# Designing a minibinder along an exposed strand

An exposed β-strand poses a chemical problem: its backbone offers hydrogen bonds that water already satisfies, so a binder must replace that water while accommodating the greasy and charged side chains nearby. Our target, a putative restriction endonuclease domain-containing protein from Actinomycetes, presented such a site. None of these binders was made or assayed; every structure and binding effect was computed.

The target: MTSLPDWMRPPRAEGWFAEDLDRLPEAPRHTELIDGALVFMMSPQRWWHGHLVTMLTVALMGQCPEGFKVGREMTVKLDSRNRPEPDLLVTDAPIDRDRTWLAAEEVTLAVEVVSPESAHRDRTVKLRKYAEAGIPHYWRIEDEDGHPVVHVYELDGPTRSYVPVGIFRGTLRRPVPFEIDLDLEQLVAGL

The 86-residue starting binder: MDDEDDPNVIRLIEGSGTLDGEELNLKFVIKRDDSGRIELLVRDEDRPILLIIYLDDPDAAVEMAYEILEQLDGYEAEDEDLDRRR

The binder's fourth strand paired with the target's backbone at Leu38, Phe40 and Met42, flanked by target Arg9 and Arg121. Each candidate was compared with the parent sequence, meaning the best binder up to that point.

## L50W

Binder Leu50, on the pairing strand, touched target Pro10 and made backbone hydrogen bonds with Trp16 and Leu38. L50W was predicted to enhance affinity and was carried forward. The tryptophan kept those contacts and also reached target Leu4 and Arg9, probably because its broad ring covered more surface.

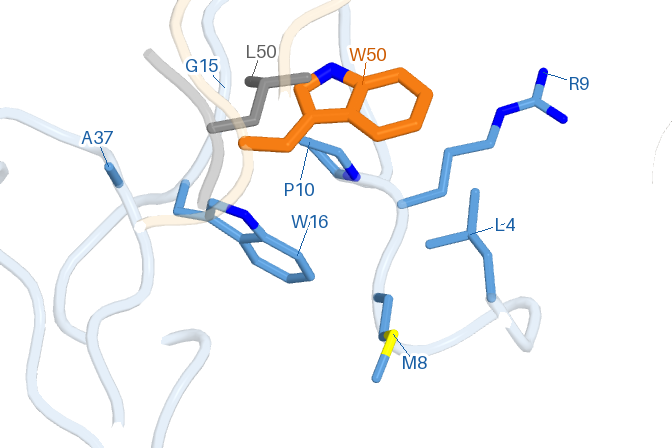
L50W near target Leu4, Arg9, Pro10 and Trp16, with the old side chain gray, the new one orange and target residues blue. Each close-up shows one of several predicted models, with close polar atoms joined by dashes; the description keeps to bonds found in a majority of the models.

## I53E/Y54E

Further along, binder Ile53 lay against target Phe40 and Met42, while Tyr54 touched Val39 and Met41 and hydrogen-bonded to Arg121. Against the parent sequence, I53E/Y54E was predicted to bind about equally and was set aside. The binder shifted: Glu53 took over position 54's backbone pairing, and Glu54 hydrogen-bonded to target Ser43. This slippage may have compensated for the lost hydrophobic side chains.

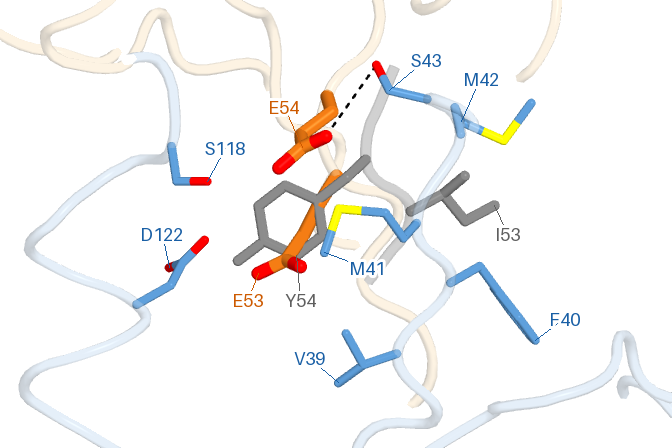
I53E/Y54E beside target Val39 through Ser43.

## Y54E

This candidate replaced only binder Tyr54, the neighbor of target Val39, Met41, Glu117 and Arg121. The mutation was computed to be roughly neutral and was not kept. Glutamate preserved the backbone pairing and Met41 contact and formed a salt bridge with Arg121, perhaps offsetting the ring's lost packing.

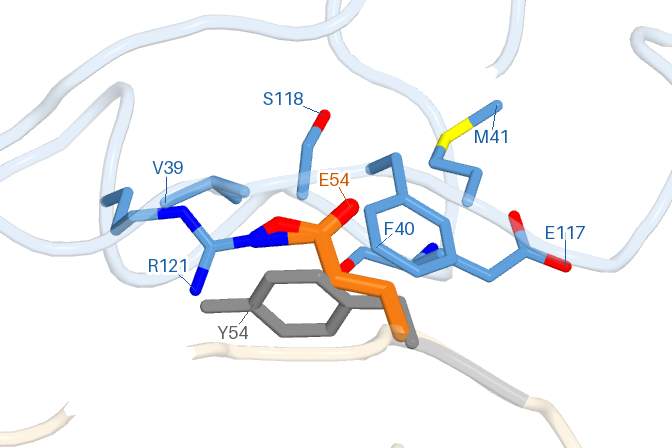
Y54E near target Val39, Met41 and Arg121.

## D44E

Binder Asp44, on the third strand, had no lasting contact with the target. D44E came out as affinity-enhancing in the predictions and joined the parent sequence. Glu44 formed a salt bridge with target Arg9; the extra methylene probably brought the charge within reach.

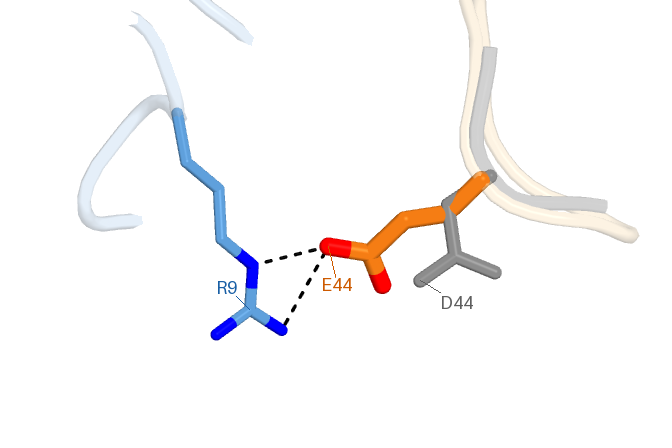
D44E beside target Arg9.

## F28L

Binder Phe28, on the second strand, did not engage the target. The F28L variant was expected to bind much like the parent sequence, which stayed. Leucine made no steady contact either, consistent with a position outside the interface.

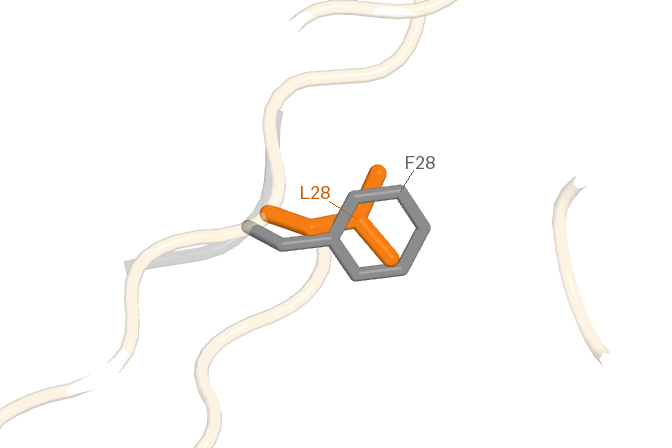
F28L, with no target residue near enough to draw.

## A60G

Binder Ala60, in the helix, likewise lacked a regular partner. A60G had little predicted effect on binding and was dropped. Glycine also made no lasting contact, so the methyl group apparently mattered little here.

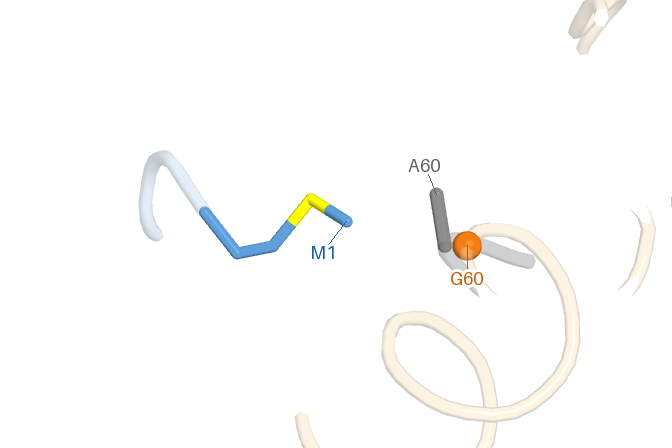
A60G with target Met1.

## Q71L

Binder Gln71, also helical, grazed target Pro5. Q71L was predicted to reduce affinity and was discarded. Leucine did pack against target Leu4, so the contacts left the loss unexplained, although a polar side chain may suit this edge better.

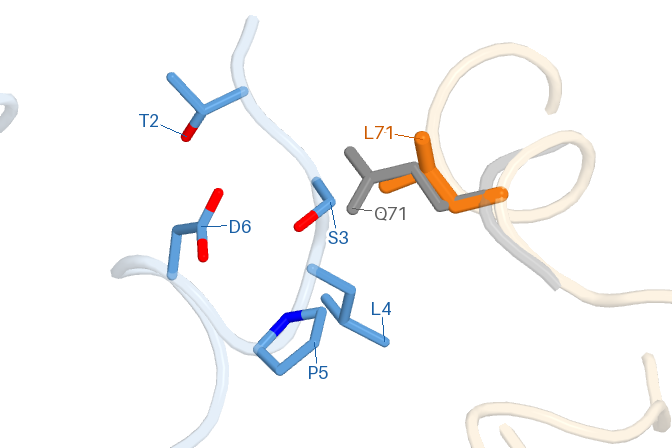
Q71L near target Thr2 through Asp6.

## L19R/E39M/I49L/D56S

Binder Leu19 had no steady partner, Glu39 formed a salt bridge with target Arg121, Ile49 brushed Gly36 and Ala37, and Asp56 hydrogen-bonded to Ser43. The combined variant was modelled to bind more weakly, so the parent sequence stayed. Arg19 reached target Trp7 and Leu49 remained marginal, but the salt bridge and hydrogen bond disappeared. Those losses were plausible causes, though no mutation was isolated.

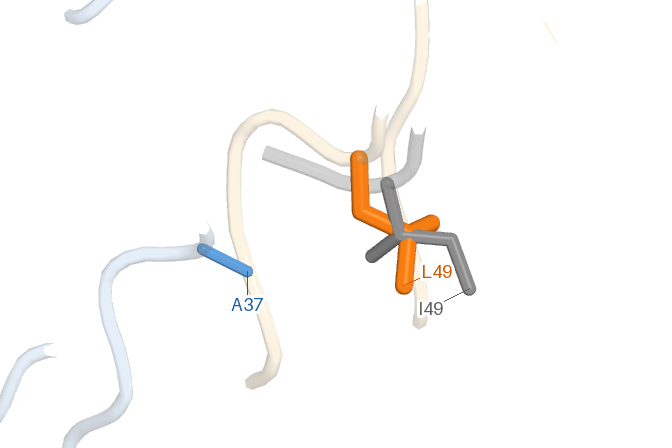
I49L beside target Ala37.

## E39Q/L41F/W50L/I52S

Binder Glu39 paired with target Arg121, Leu41 had no stable contact, Trp50 covered Arg9 and Pro10, and Ile52 packed against Ala37 and Val39. Together these mutations badly hurt predicted binding and were rejected. No reliable bound structure emerged. Undoing the favorable L50W probably contributed, but the blame could not be divided.

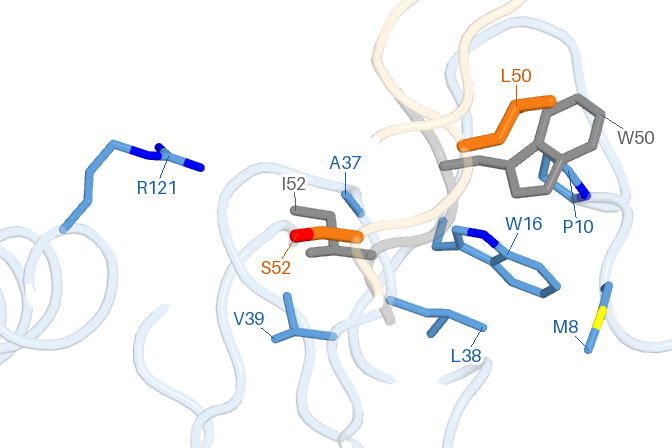
W50L and I52S near target Pro10, Trp16, Ala37 and Val39.

## L24E

Binder Leu24, on the second strand, rested against target Arg9. The prediction for L24E was reduced affinity, and leucine stayed. Glu24 gained a salt bridge with Arg9, but binder Glu22 lost its own. The new acid seemed merely to compete for an arginine already served.

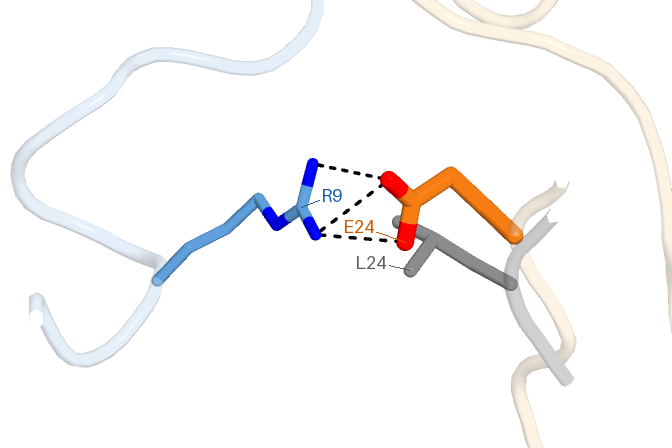
L24E beside target Arg9.

## I52H/Y54F/M64Y/D73E

Binder Ile52 touched target Ala37 and Val39, and Tyr54 touched Val39 and Met41 while hydrogen-bonding to Asp122. Helical Met64 contacted target Leu4 and Met42; loop residue Asp73 had no steady partner. This variant was predicted to bind more tightly and became the parent sequence.

His52 hydrogen-bonded to target Arg121, Phe54 packed on Val39, Met41 and Asp122, Tyr64 lay against Met42, and Glu73 remained free. Backbone pairing survived. A polar group near the arginine and rings beside the methionines may have helped, but none could be credited individually.

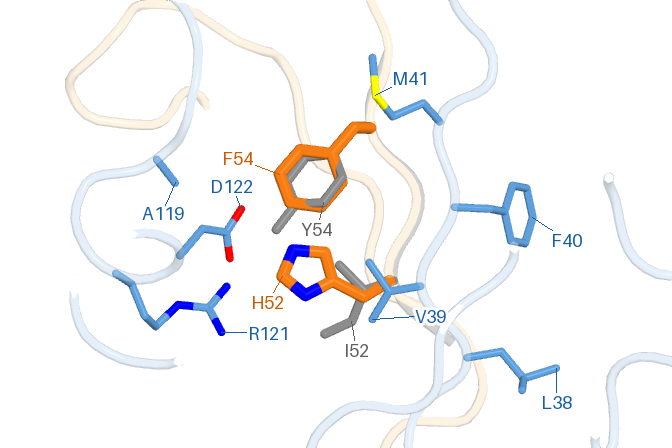
I52H and Y54F near target Val39, Met41, Arg121 and Asp122.

## E22W/L24I/L51I/I53P

Binder Glu22 and Leu24 both engaged target Arg9, Leu51 contacted Met8 and Leu38, and Ile53 contacted Phe40 and Met42. These mutations were computed to hurt binding severely and were abandoned. The complex could not be modelled with confidence. Proline, which lacks an amide hydrogen and distorts strands, was one suspect, and removing Glu22's charge was another.

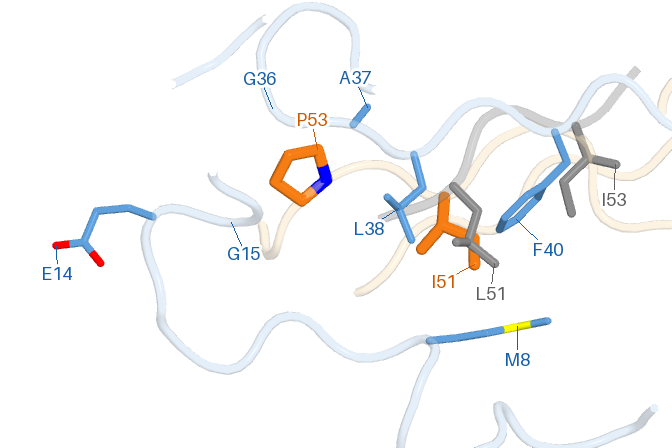
L51I and I53P near target Met8, Leu38 and Phe40.

## D2S/R37E

Binder Asp2, in a terminal loop, had no persistent contact, while Arg37, on the third strand, lay against target Glu117. The pair was predicted to enhance affinity and was adopted. Ser2 stayed free and Glu37 still touched Glu117. With one acid now beside another, the contacts did not explain the gain.

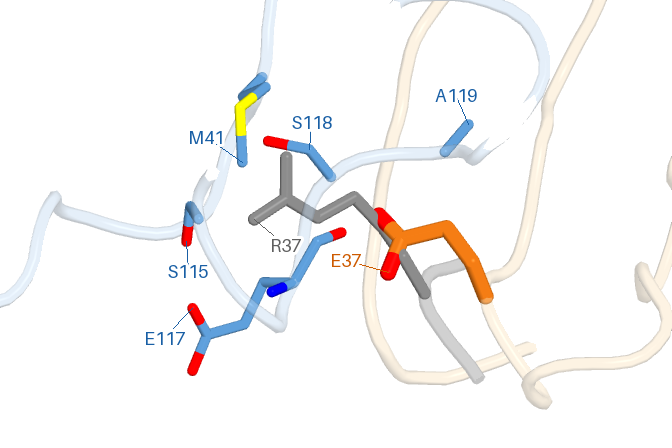
R37E near target Ser115, Glu117 and Ser118.

## I49V

Binder Ile49, just before the pairing strand, packed against target Ala37. Relative to the parent sequence, I49V was expected to bind more weakly and was not retained. Valine only skimmed target Gly36 and Ala37, suggesting that it was too short.

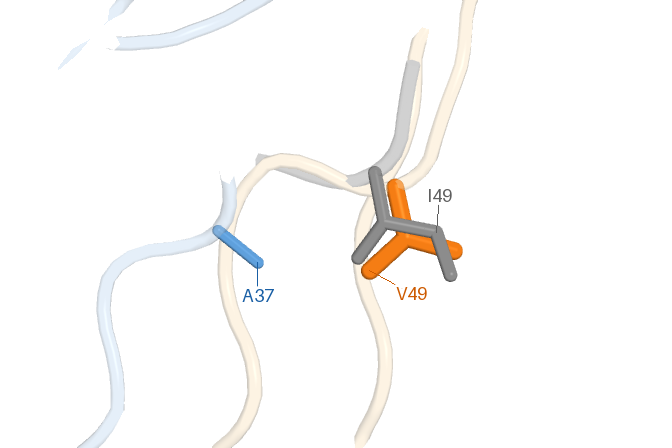
I49V beside target Ala37.

## I53V

Binder Ile53 sat against target Phe40 and Met42. I53V hurt predicted binding, so isoleucine remained. Valine kept both partners, but binder Trp50 lost target Leu4 and binder Leu51 lost Met8. The smaller side chain perhaps loosened the packing in this strand register, whereas the earlier Glu53 variant had shifted register.

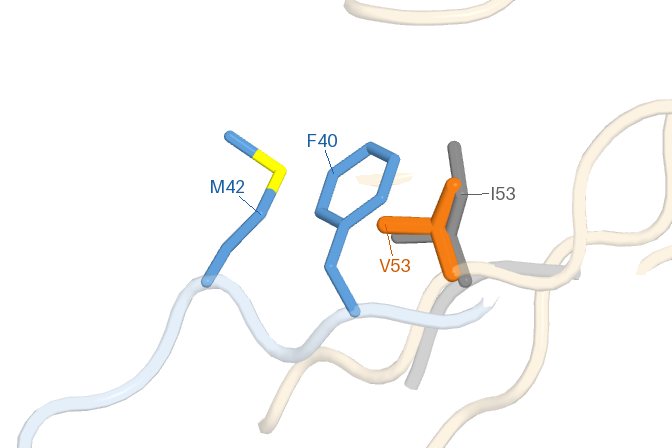
I53V beside target Phe40 and Met42.

## L24M

Binder Leu24 still leaned on target Arg9. L24M was modelled as affinity-reducing and was set aside. Methionine also touched Arg9, but other contacts faded, including that of binder Trp50 with target Leu4. Leucine's compact, branched shape may have supported its neighbors better.

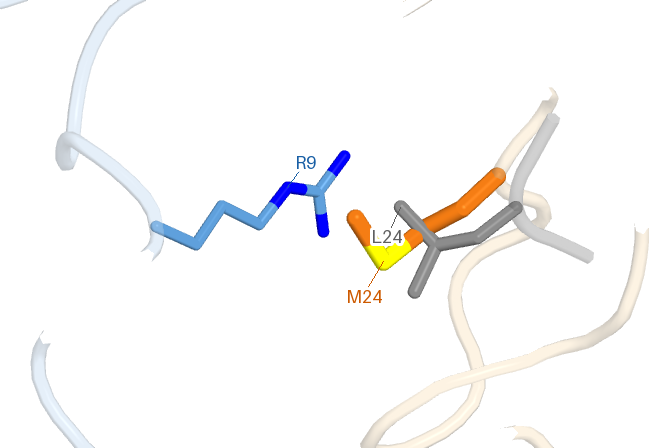
L24M beside target Arg9.

## E44W

Binder Glu44 held a salt bridge with target Arg9. The E44W variant was predicted to bind far more weakly than the parent sequence and was rejected. Trp44 found no steady partner, and binder Trp50 lost target Leu4 and Met8. Alongside D44E, this suggested that the position needed both negative charge and reach.

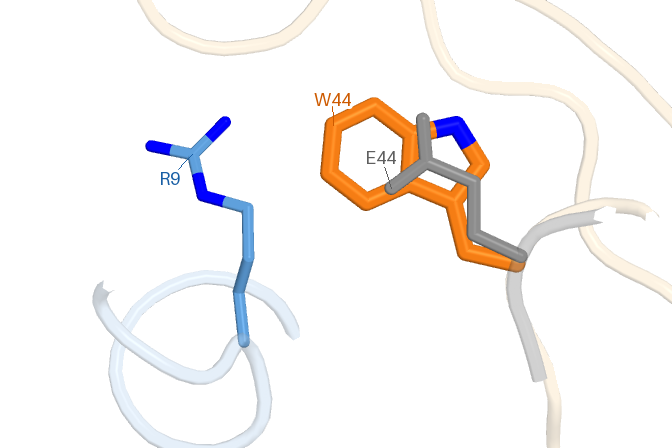
E44W beside target Arg9.

## L24Q/P48H/H52E/F54W

Binder Leu24 touched target Arg9, Pro48 touched Glu14 and Gly15, His52 paired with the target backbone, and Phe54 covered Val39 and Met41. The combination sharply hurt predicted binding and was dropped. The binder moved, leaving Gln24 and His48 with only glancing contacts. Glu52 formed a salt bridge with target Arg121 and Trp54 touched Met41 and Glu117, but binder Glu44 lost Arg9. That disruption may have outweighed the gains; no single culprit was identifiable.

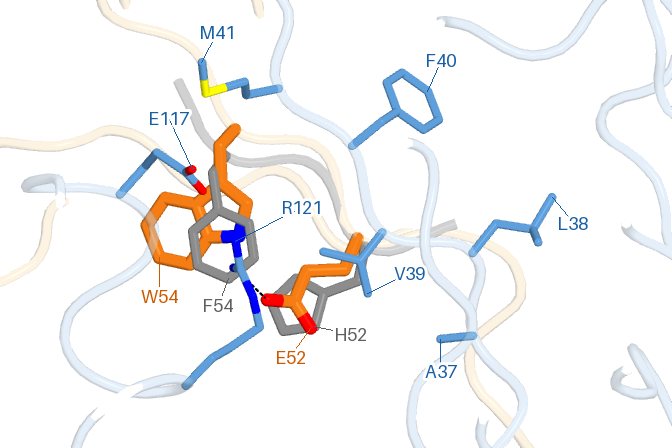
H52E and F54W near target Val39, Met41, Glu117 and Arg121.

## D2S/R37E/D44E/L50W/I52H/Y54F/M64Y/D73E

The best design carried these mutations. It was predicted to bind far better than the starting binder, with a confidently modelled interface.

Its sequence: MSDEDDPNVIRLIEGSGTLDGEELNLKFVIKRDDSGEIELLVREEDRPIWLHIFLDDPDAAVEYAYEILEQLEGYEAEDEDLDRRR

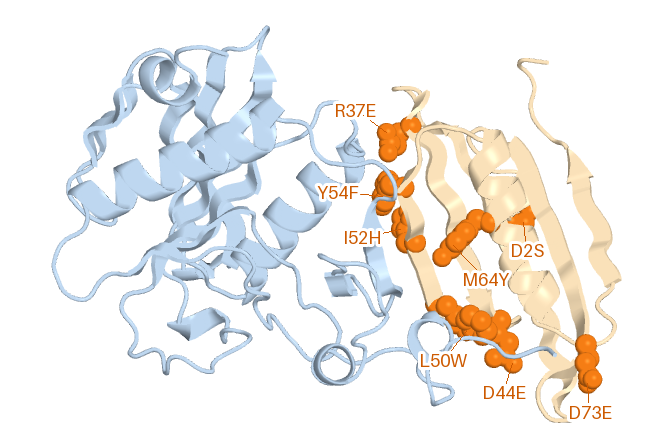
The final complex, with the target pale blue, the binder pale orange and side chains that differ from the start as orange spheres.

What did this target want? The predictions favored a strand whose positions 50, 52 and 54 paired with the backbone of target Leu38, Phe40 and Met42. They favored tryptophan at binder position 50, over target Leu4, Met8, Arg9 and Pro10, and isoleucine over valine at 49 and 53. Binder Leu51 added hydrophobic packing against target Trp7, Met8 and Leu38. Position 54 was more forgiving, and His52, Phe54 and Tyr64 were supported only as part of a group.

Around target Arg9, the predictions favored glutamate at binder position 44, accompanied by Glu22 and Leu24. They argued against a bulky aromatic at 44, glutamate or methionine at 24, leucine at 71 and, less certainly, proline within the pairing strand. An added salt bridge was favored where it complemented existing contacts, but brought no predicted gain where it displaced them.